Reading a nanobody interface, mutation by mutation

The target is a thioredoxin-like fold domain-containing protein from Paenibacillaceae: MLIEVVTAGPGCSICEKALKAVSQVALEYPQIETQELHVVDQFERLQELGIFSAGAILINRKVEFTSLPSLSKLRERVQDLLNT

The starting binder is a nanobody: EVQLVESGGGVVQPGGSLRLSCAASGSGYTVFFMAWYRQAPGKQRELVALITSDGAARSADSVKGRFTISRVNAKDTVYLQMNSLRPEDTALYYCYMEADVRGLAAEYWGQGTLVTVSS

Folding the sequences together gives this model.
């Protein structure tokens, strides 16, 4: 499972909160890989996806959250996707 | 309250140049990134260029090498330098900002500035 977070560089508080939440869930499941989608480095992909929200979360290359979820909501979604 | 004010639009001949500017005003926000979008008649709005608060910048492939986004001295003012303008660049150009407002992400749009490239 791949979890990706849209980022906008240093000082993005929403990005930092999203990365922290994703890192916490990733510690619970060794099959989870995480990476950042920086708005400059992934410009074309983000344009195609229509995602312009810093801190947005993708799971298995699909947009799952466009605003910061609670840790429990993120964990529930990850568990649900792992059981499919 | 935060406002974005664009300027610099106008009518130019093909091959000409324009510089658009956008100033953010107000307080109580921290910029994540700023961008320029454009919308031609009958087309969807498209992202043209983006710059982060730390100065990382990218222009869309459709304008690469011709349009450059920049910032001045970490101010909430951005520019779009448009060179080698073509008739297909005719559009309403919008400034966009995403920022932290009281711990939440907020989006802001300018009113638009018209660019017409007439052959």
């Amino acid at each position: 499972m791949l979890i990706e977070v849209v980022t906008a560089g240093p000082g993005c508080s929403i990005c930092e909160k999203a990365l922290k939440a994703v890192s916490q869930v990733a510690l619970e499941y060794p099959q989870i890989e995480t990476q950042e989608l920086h708005v400059v480095d992934q410009f074309e992909r983000l344009q195609e996806l229509g995602i312009f929200s810093a801190g947005a979360i993708l799971i298995n290359r699909k947009v799952e959250f466009t605003s910061l979820p609670s840790l429990s909501k993120l964990r529930e979604r990850v568990q649900d996707l792992l059981n499919t | 309250e935060v406002q974005l004010v664009e300027s610099g639009g106008g009518v130019v001949q093909p091959g000409g140049s324009l510089r658009l500017s956008c100033a953010a005003s107000g307080s109580g926000y921290t910029v994540f990134f700023m961008a320029w979008y454009r919308q031609a008649p009958g087309k969807q709005r498209e992202l043209v260029a983006l710059i982060t608060s730390d100065g990382a910048a990218r222009s869309a492939d459709s304008v690469k090498g011709r349009f450059t986004i920049s910032r001045v001295n970490a101010k909430d003012t951005v520019y779009l330098q448009m060179n080698s303008l073509r008739p297909e660049d005719t559009a309403l150009y919008y400034c966009y900002m995403e920022a932290d407002v009281r711990g939440l992400a907020a989006e802001y749009w300018g009113q638009g500035t018209l660019v017409t490239v007439s052959s």

The target's site combines loop residues (including A8, P10, C12, V39, V40 and F52 through A54) with helical ones (S13, I14, F43, E44 and Q47). The binder meets it with all three CDR loops and some framework. Numbering runs sequentially along each chain, not by an antibody scheme.

Every structure here, and every gain, loss or tie, is computed rather than measured. Mutations are always in the binder, and each design is compared with its parent, the best design so far.

1. G103→Y + D54→G. CDR3's G103 grazes target I14 and K17, while CDR2's D54 rests on target P10. The predicted outcome for binding is a decline. Y103 makes only glancing contacts and G54 has no steady partner, so the ring may add too little to offset the lost packing.

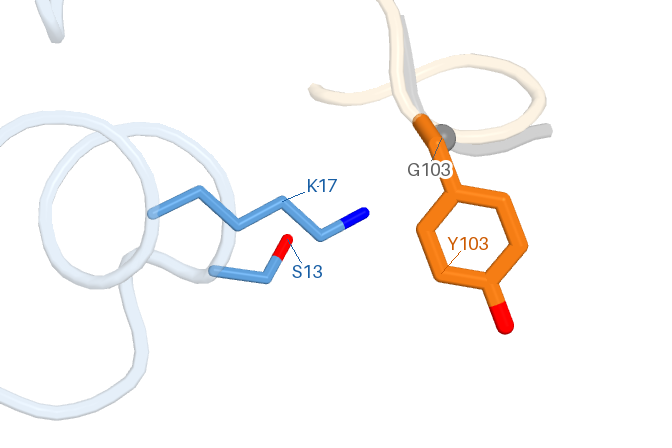
G103→Y near target S13 and K17, with the old side chain gray, the new one orange and target residues blue. Here and below, any dashes link polar atoms that lie close in one sampled model; some don't hold up in repeat predictions, and the text doesn't count them.

2. F32→L + F33→T + A57→V. In CDR1, F32 lies against target C12, I14 and A54, and F33 against target F52; A57 brushes target V40. This binder is predicted to stick far worse than the parent. No reliable bound arrangement emerges, plausibly because removing both rings strips away much hydrophobic surface.

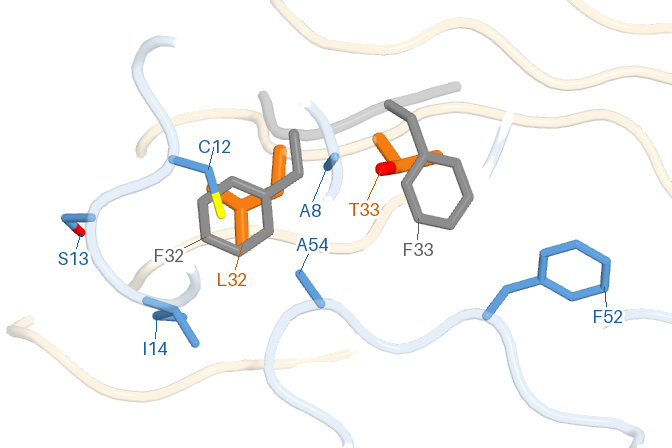
F32→L + F33→T near target C12, I14, F52 and A54.

3. L50→F + R58→N. L50 sits on target V39 and F43. R58 also lies on target F43, hydrogen-bonds to the target's V40 backbone and forms a salt bridge with its E44. In the prediction, this form performs far worse than the parent. Its placement is uncertain, but asparagine lacks arginine's reach and charge, and phenylalanine may crowd the patch.

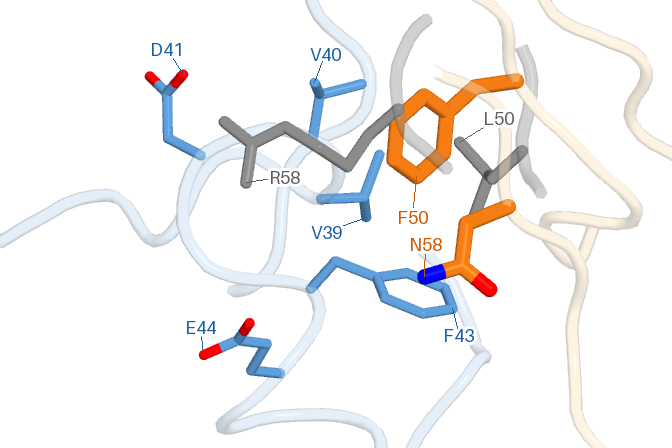
L50→F + R58→N near target V39, V40, F43 and E44.

4. F32→A + T52→S. F32 covers target C12, I14 and A54, and T52 touches target A8. The pair produces looser predicted binding. Both smaller residues merely skim the target. Binder S53 gains a hydrogen bond to the target's A8 backbone, but binder L47 loses its backbone bond to target Q47. Thinner packing probably costs more than is gained.

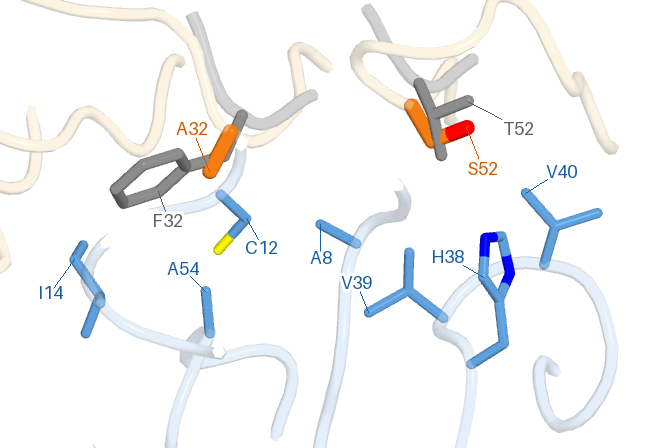
F32→A + T52→S near target A8, C12, I14 and A54.

5. F32→N + F33→L + R58→S. These replace the rings on target C12, I14, A54 and F52, and the arginine paired with target E44. The binder is then expected to grip more loosely than the parent. N32 hardly engages, and L33 shifts to target V39. S58 lies on target V40 and F43 without the salt bridge or hydrogen bond. Any of these losses could contribute.

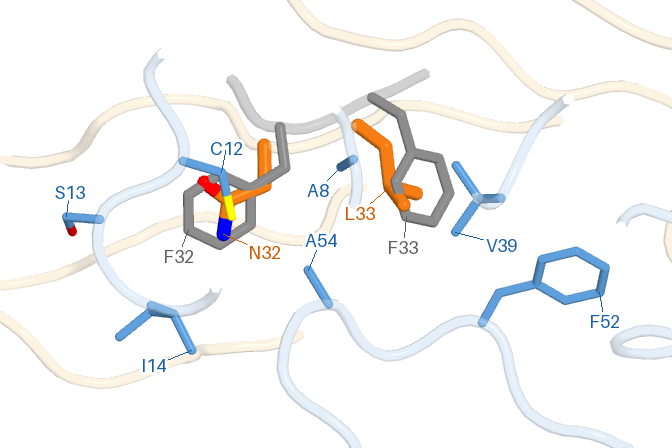
F32→N + F33→L near target C12, I14, V39 and F52.

6. F32→W + L50→W + D100→T. F32 and L50 cover the hydrophobic patches around target I14 and F43, and D100 hydrogen-bonds to target S13. The predicted result is a large setback. The binder finds no dependable position; perhaps the tryptophans are too bulky for surfaces that are already well covered.

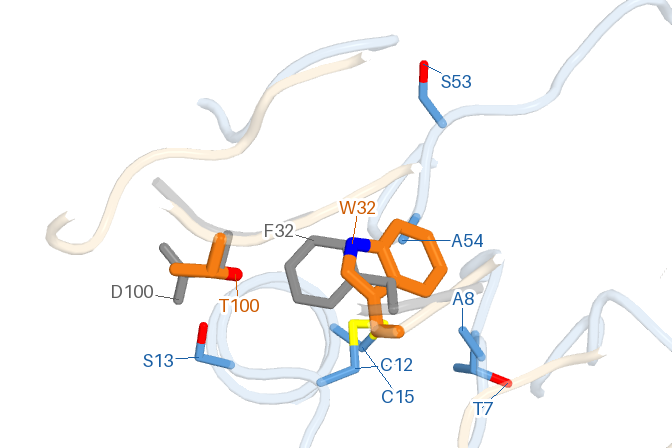
F32→W + D100→T, laid onto the parent's pose, near target C12, S13 and A54.

7. E98→Y. CDR3's E98 lies against target S53 and hydrogen-bonds to the target's A54 backbone. The computed outcome is a decline in binding. Y98 keeps both interactions and adds packing on target A54, but binder F32 loses its own contact there. The new ring seems to compete with an existing one.

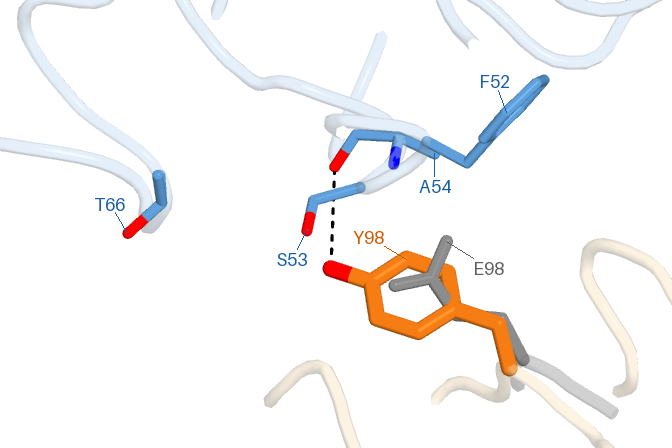
E98→Y near target F52, S53 and A54.

8. R58→Y. R58 engages target V40, F43 and E44. The mutant is predicted to stick far worse than the parent. It has no trustworthy pose, and this time a lone mutation is responsible. Tyrosine could pack against a ring, but it cannot form the salt bridge and may fit poorly where the flexible arginine lies.

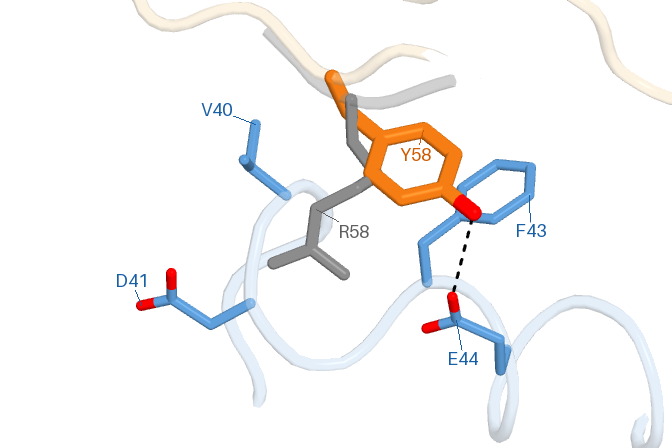
R58→Y near target V40, F43 and E44.

9. A57→G. A57 only brushes target V40. In the model, the glycine form performs on a par with the parent, which is retained. The faint contact persists, suggesting that alanine's methyl group contributes little.

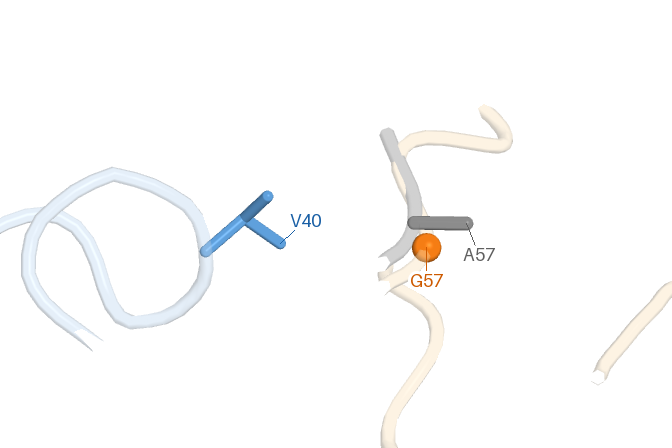
A57→G near target V40.

10. L50→N + T52→A. L50 rests on target V39 and F43, and T52 on target A8. Together the mutations produce much looser predicted binding. No convincing complex forms. A polar amide is a poor match for that greasy patch, and alanine offers less surface, so either may be involved.

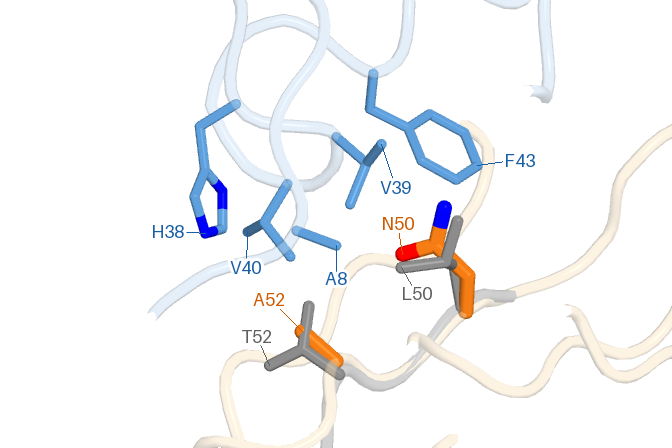
L50→N + T52→A, laid onto the parent's pose, near target A8, V39 and F43.

11. D54→L + S59→P + L104→D. D54 contacts target P10, while S59 and L104 graze target F43 and I14, respectively. This binder is expected to grip far more loosely. Its pose is unresolved, so contacts cannot explain the result. Proline might distort the strand beside binder R58, or the new charge might sit badly near target I14.

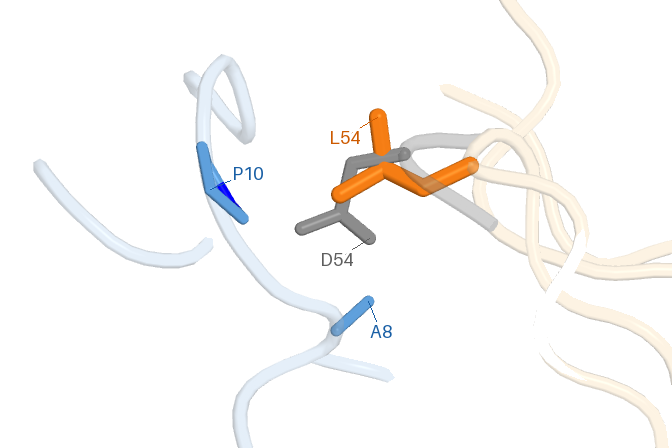
D54→L near target A8 and P10.

12. D100→E + A105→G + E107→Q. D100 hydrogen-bonds to target S13; A105 and E107 lightly touch target I14 and S53, respectively. The predicted result is an improvement, and this becomes the parent. E100 keeps the bond, G105 still skims target I14, and Q107 has no steady contact. These contacts do not explain the gain, though glutamate's longer reach may ease the bond's geometry.

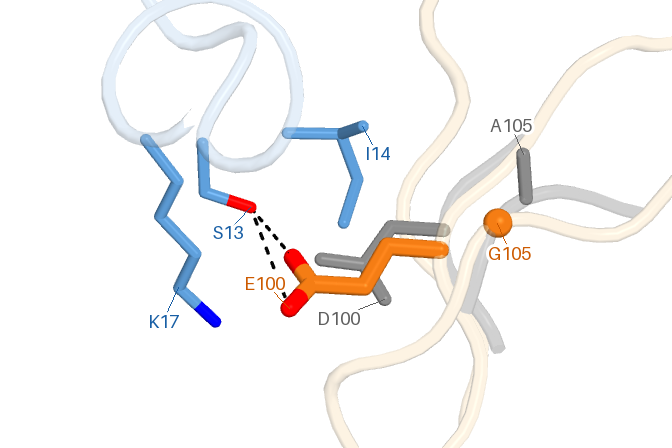
D100→E + A105→G near target S13, I14 and K17.

13. L50→F + R58→Y + E100→T. In the new parent, L50 lies on target V39 and F52, R58 holds target V40, F43 and E44, and E100 bonds to target S13. The computed outcome is a steep decline. No reliable pose appears. The tyrosine was very costly alone in design 8, so this says little about the other mutations.

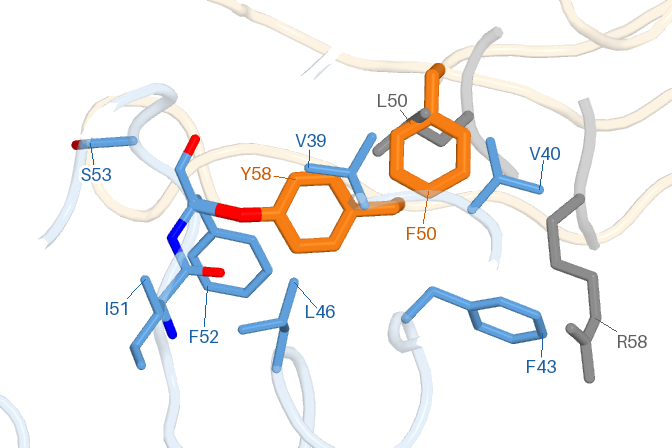
L50→F + R58→Y near target V39, V40, F43 and F52.

14. D54→T + E100→D. D54 now just skims target A8 and P10, and E100 bonds to target S13. This binder is predicted to stick worse than the parent. T54 grazes target P10, and D100 retains the hydrogen bond. The result fits a preference for the longer acid at 100, but the threonine could also be responsible.

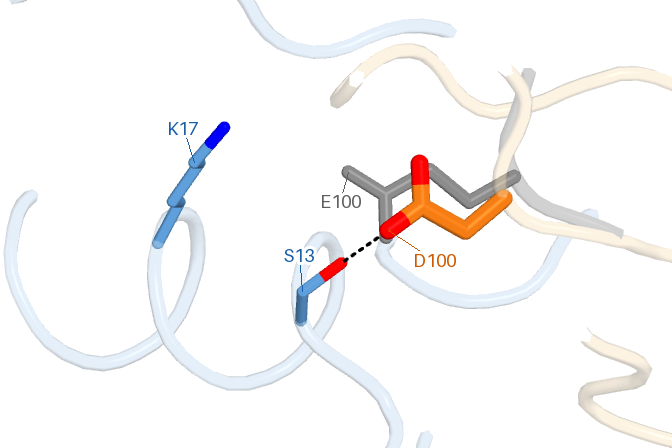
E100→D near target S13 and K17.

15. F33→L + G105→D. F33 lies against target V39 and F52, while G105 brushes target I14. The modelled performance is worse than the parent's. D105 now packs against target I14, but L33 makes only weak contacts. Leucine may be too small to replace the ring, and aspartate may be a poor neighbour for isoleucine.

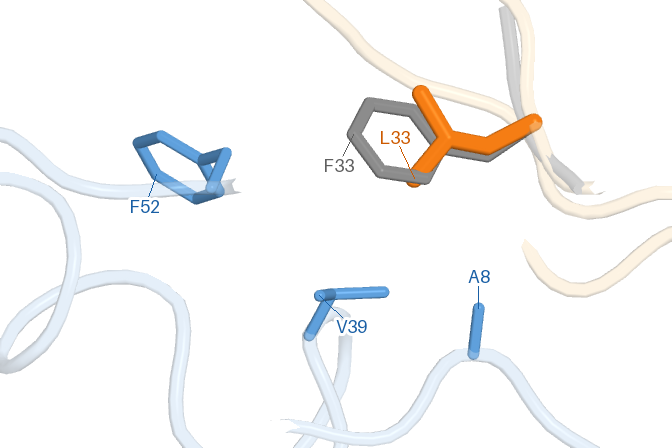
F33→L near target A8, V39 and F52.

16. G105→K. G105 has only its slight contact with target I14. The mutation produces tighter predicted binding and is carried forward. K105 lies along target I14 and hydrogen-bonds to the target's S53 and its A54 and T66 backbones. Lysine's carbon chain suits a hydrophobic neighbour, and its amine reaches polar groups beyond. That apparently outweighs losing binder L47's bond to target Q47 and binder E98's packing on target A54.

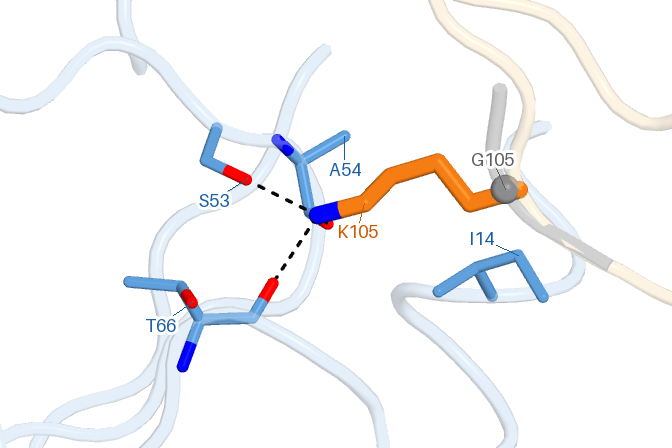
G105→K near target I14, S53, A54 and T66.

17. E100→Y. E100 supplies the hydrogen bond to target S13. With this mutation, the binder is expected to grip more loosely than the parent. Y100 only grazes target S13 and K17. Binder L47 regains its bond to target Q47, but that seems not to compensate for the one lost with the acid.

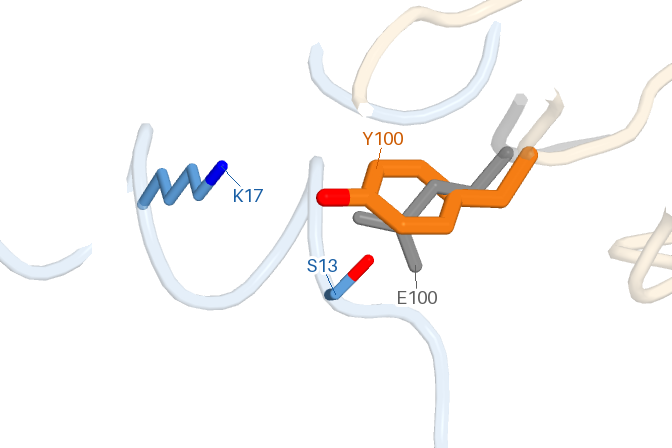
E100→Y near target S13 and K17.

18. D54→P. D54 rests on target P10. The predicted result is a neutral change, so the parent stays. P54 keeps that contact, and binder R58 gains packing on target V40. Position 54 apparently does not need a charge.

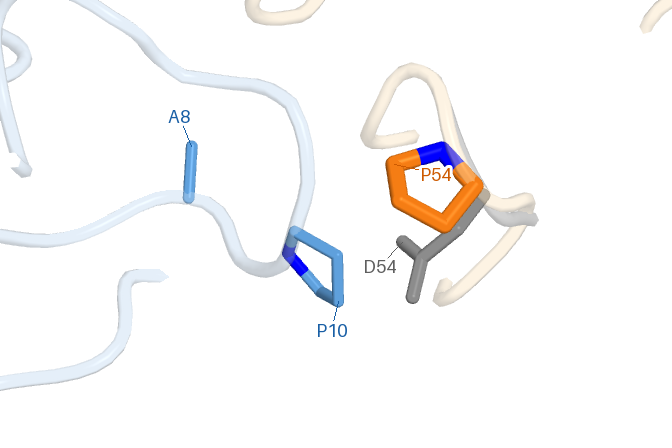
D54→P near target A8 and P10.

19. A57→T + E98→D. A57 skims target V40; E98 lies on target S53 and bonds to the target's A54 backbone. The computed outcome is an improvement, and both mutations are kept. T57 and D98 preserve those contacts. Elsewhere, binder F33 gains packing on target V39 and A54, and L47's bond to target Q47 returns, while binder L50, T52 and A56 lose some packing. The shorter acid may let CDR1 settle closer, though neither mutation is tested alone.

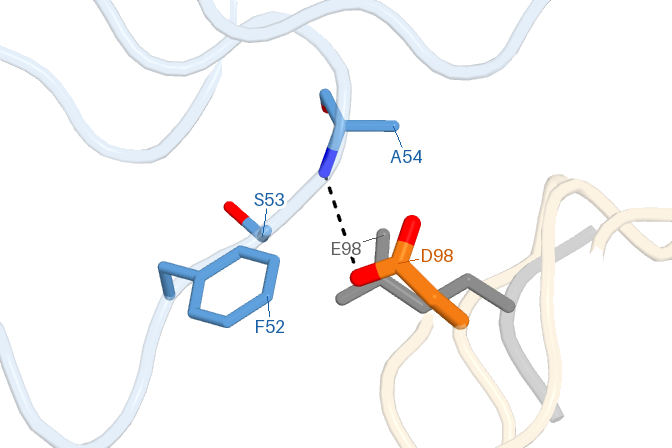
E98→D near target F52, S53 and A54.

Design 19 is the best overall, with a confidently modelled interface and predicted binding far better than the start's. It carries A57→T + E98→D + D100→E + A105→K + E107→Q: EVQLVESGGGVVQPGGSLRLSCAASGSGYTVFFMAWYRQAPGKQRELVALITSDGATRSADSVKGRFTISRVNAKDTVYLQMNSLRPEDTALYYCYMDAEVRGLKAQYWGQGTLVTVSS

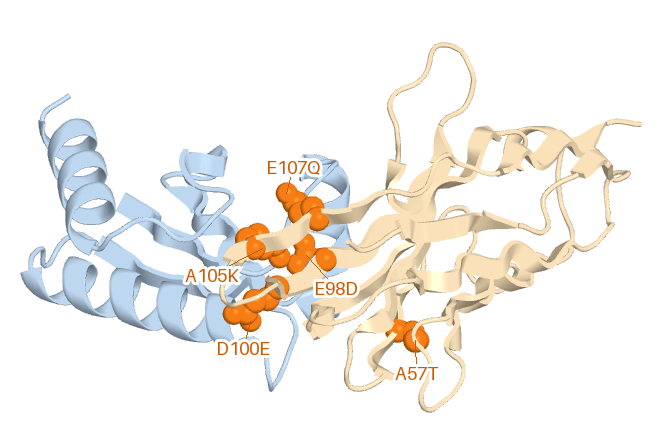
The final complex, with the target pale blue, the binder pale orange and side chains that differ from the start as orange spheres.

The predictions favor a hydrophobic centre with well-placed polar side chains around it. Binder F32 covers target C12, I14 and A54, F33 covers target V39, F52 and A54, and L47 and L50 lie against target F43. Substitutions at 32, 33 and 50 always come with other mutations, but every such design fares worse, so keeping both phenylalanines and the leucine is the supported choice.

Around that centre, the models favor arginine at binder position 58 for target E44, and lysine at 105 to cross target I14 and reach the backbone beyond. Acids suit 98 and 100, bonding to target A54 and S13; the preference for aspartate at 98 and glutamate at 100 is more tentative. Positions 54 and 57 tolerate some change. The predictions argue against tyrosine at 58, 98 or 100, and against shrinking the CDR1 rings or making position 50 bulkier or polar.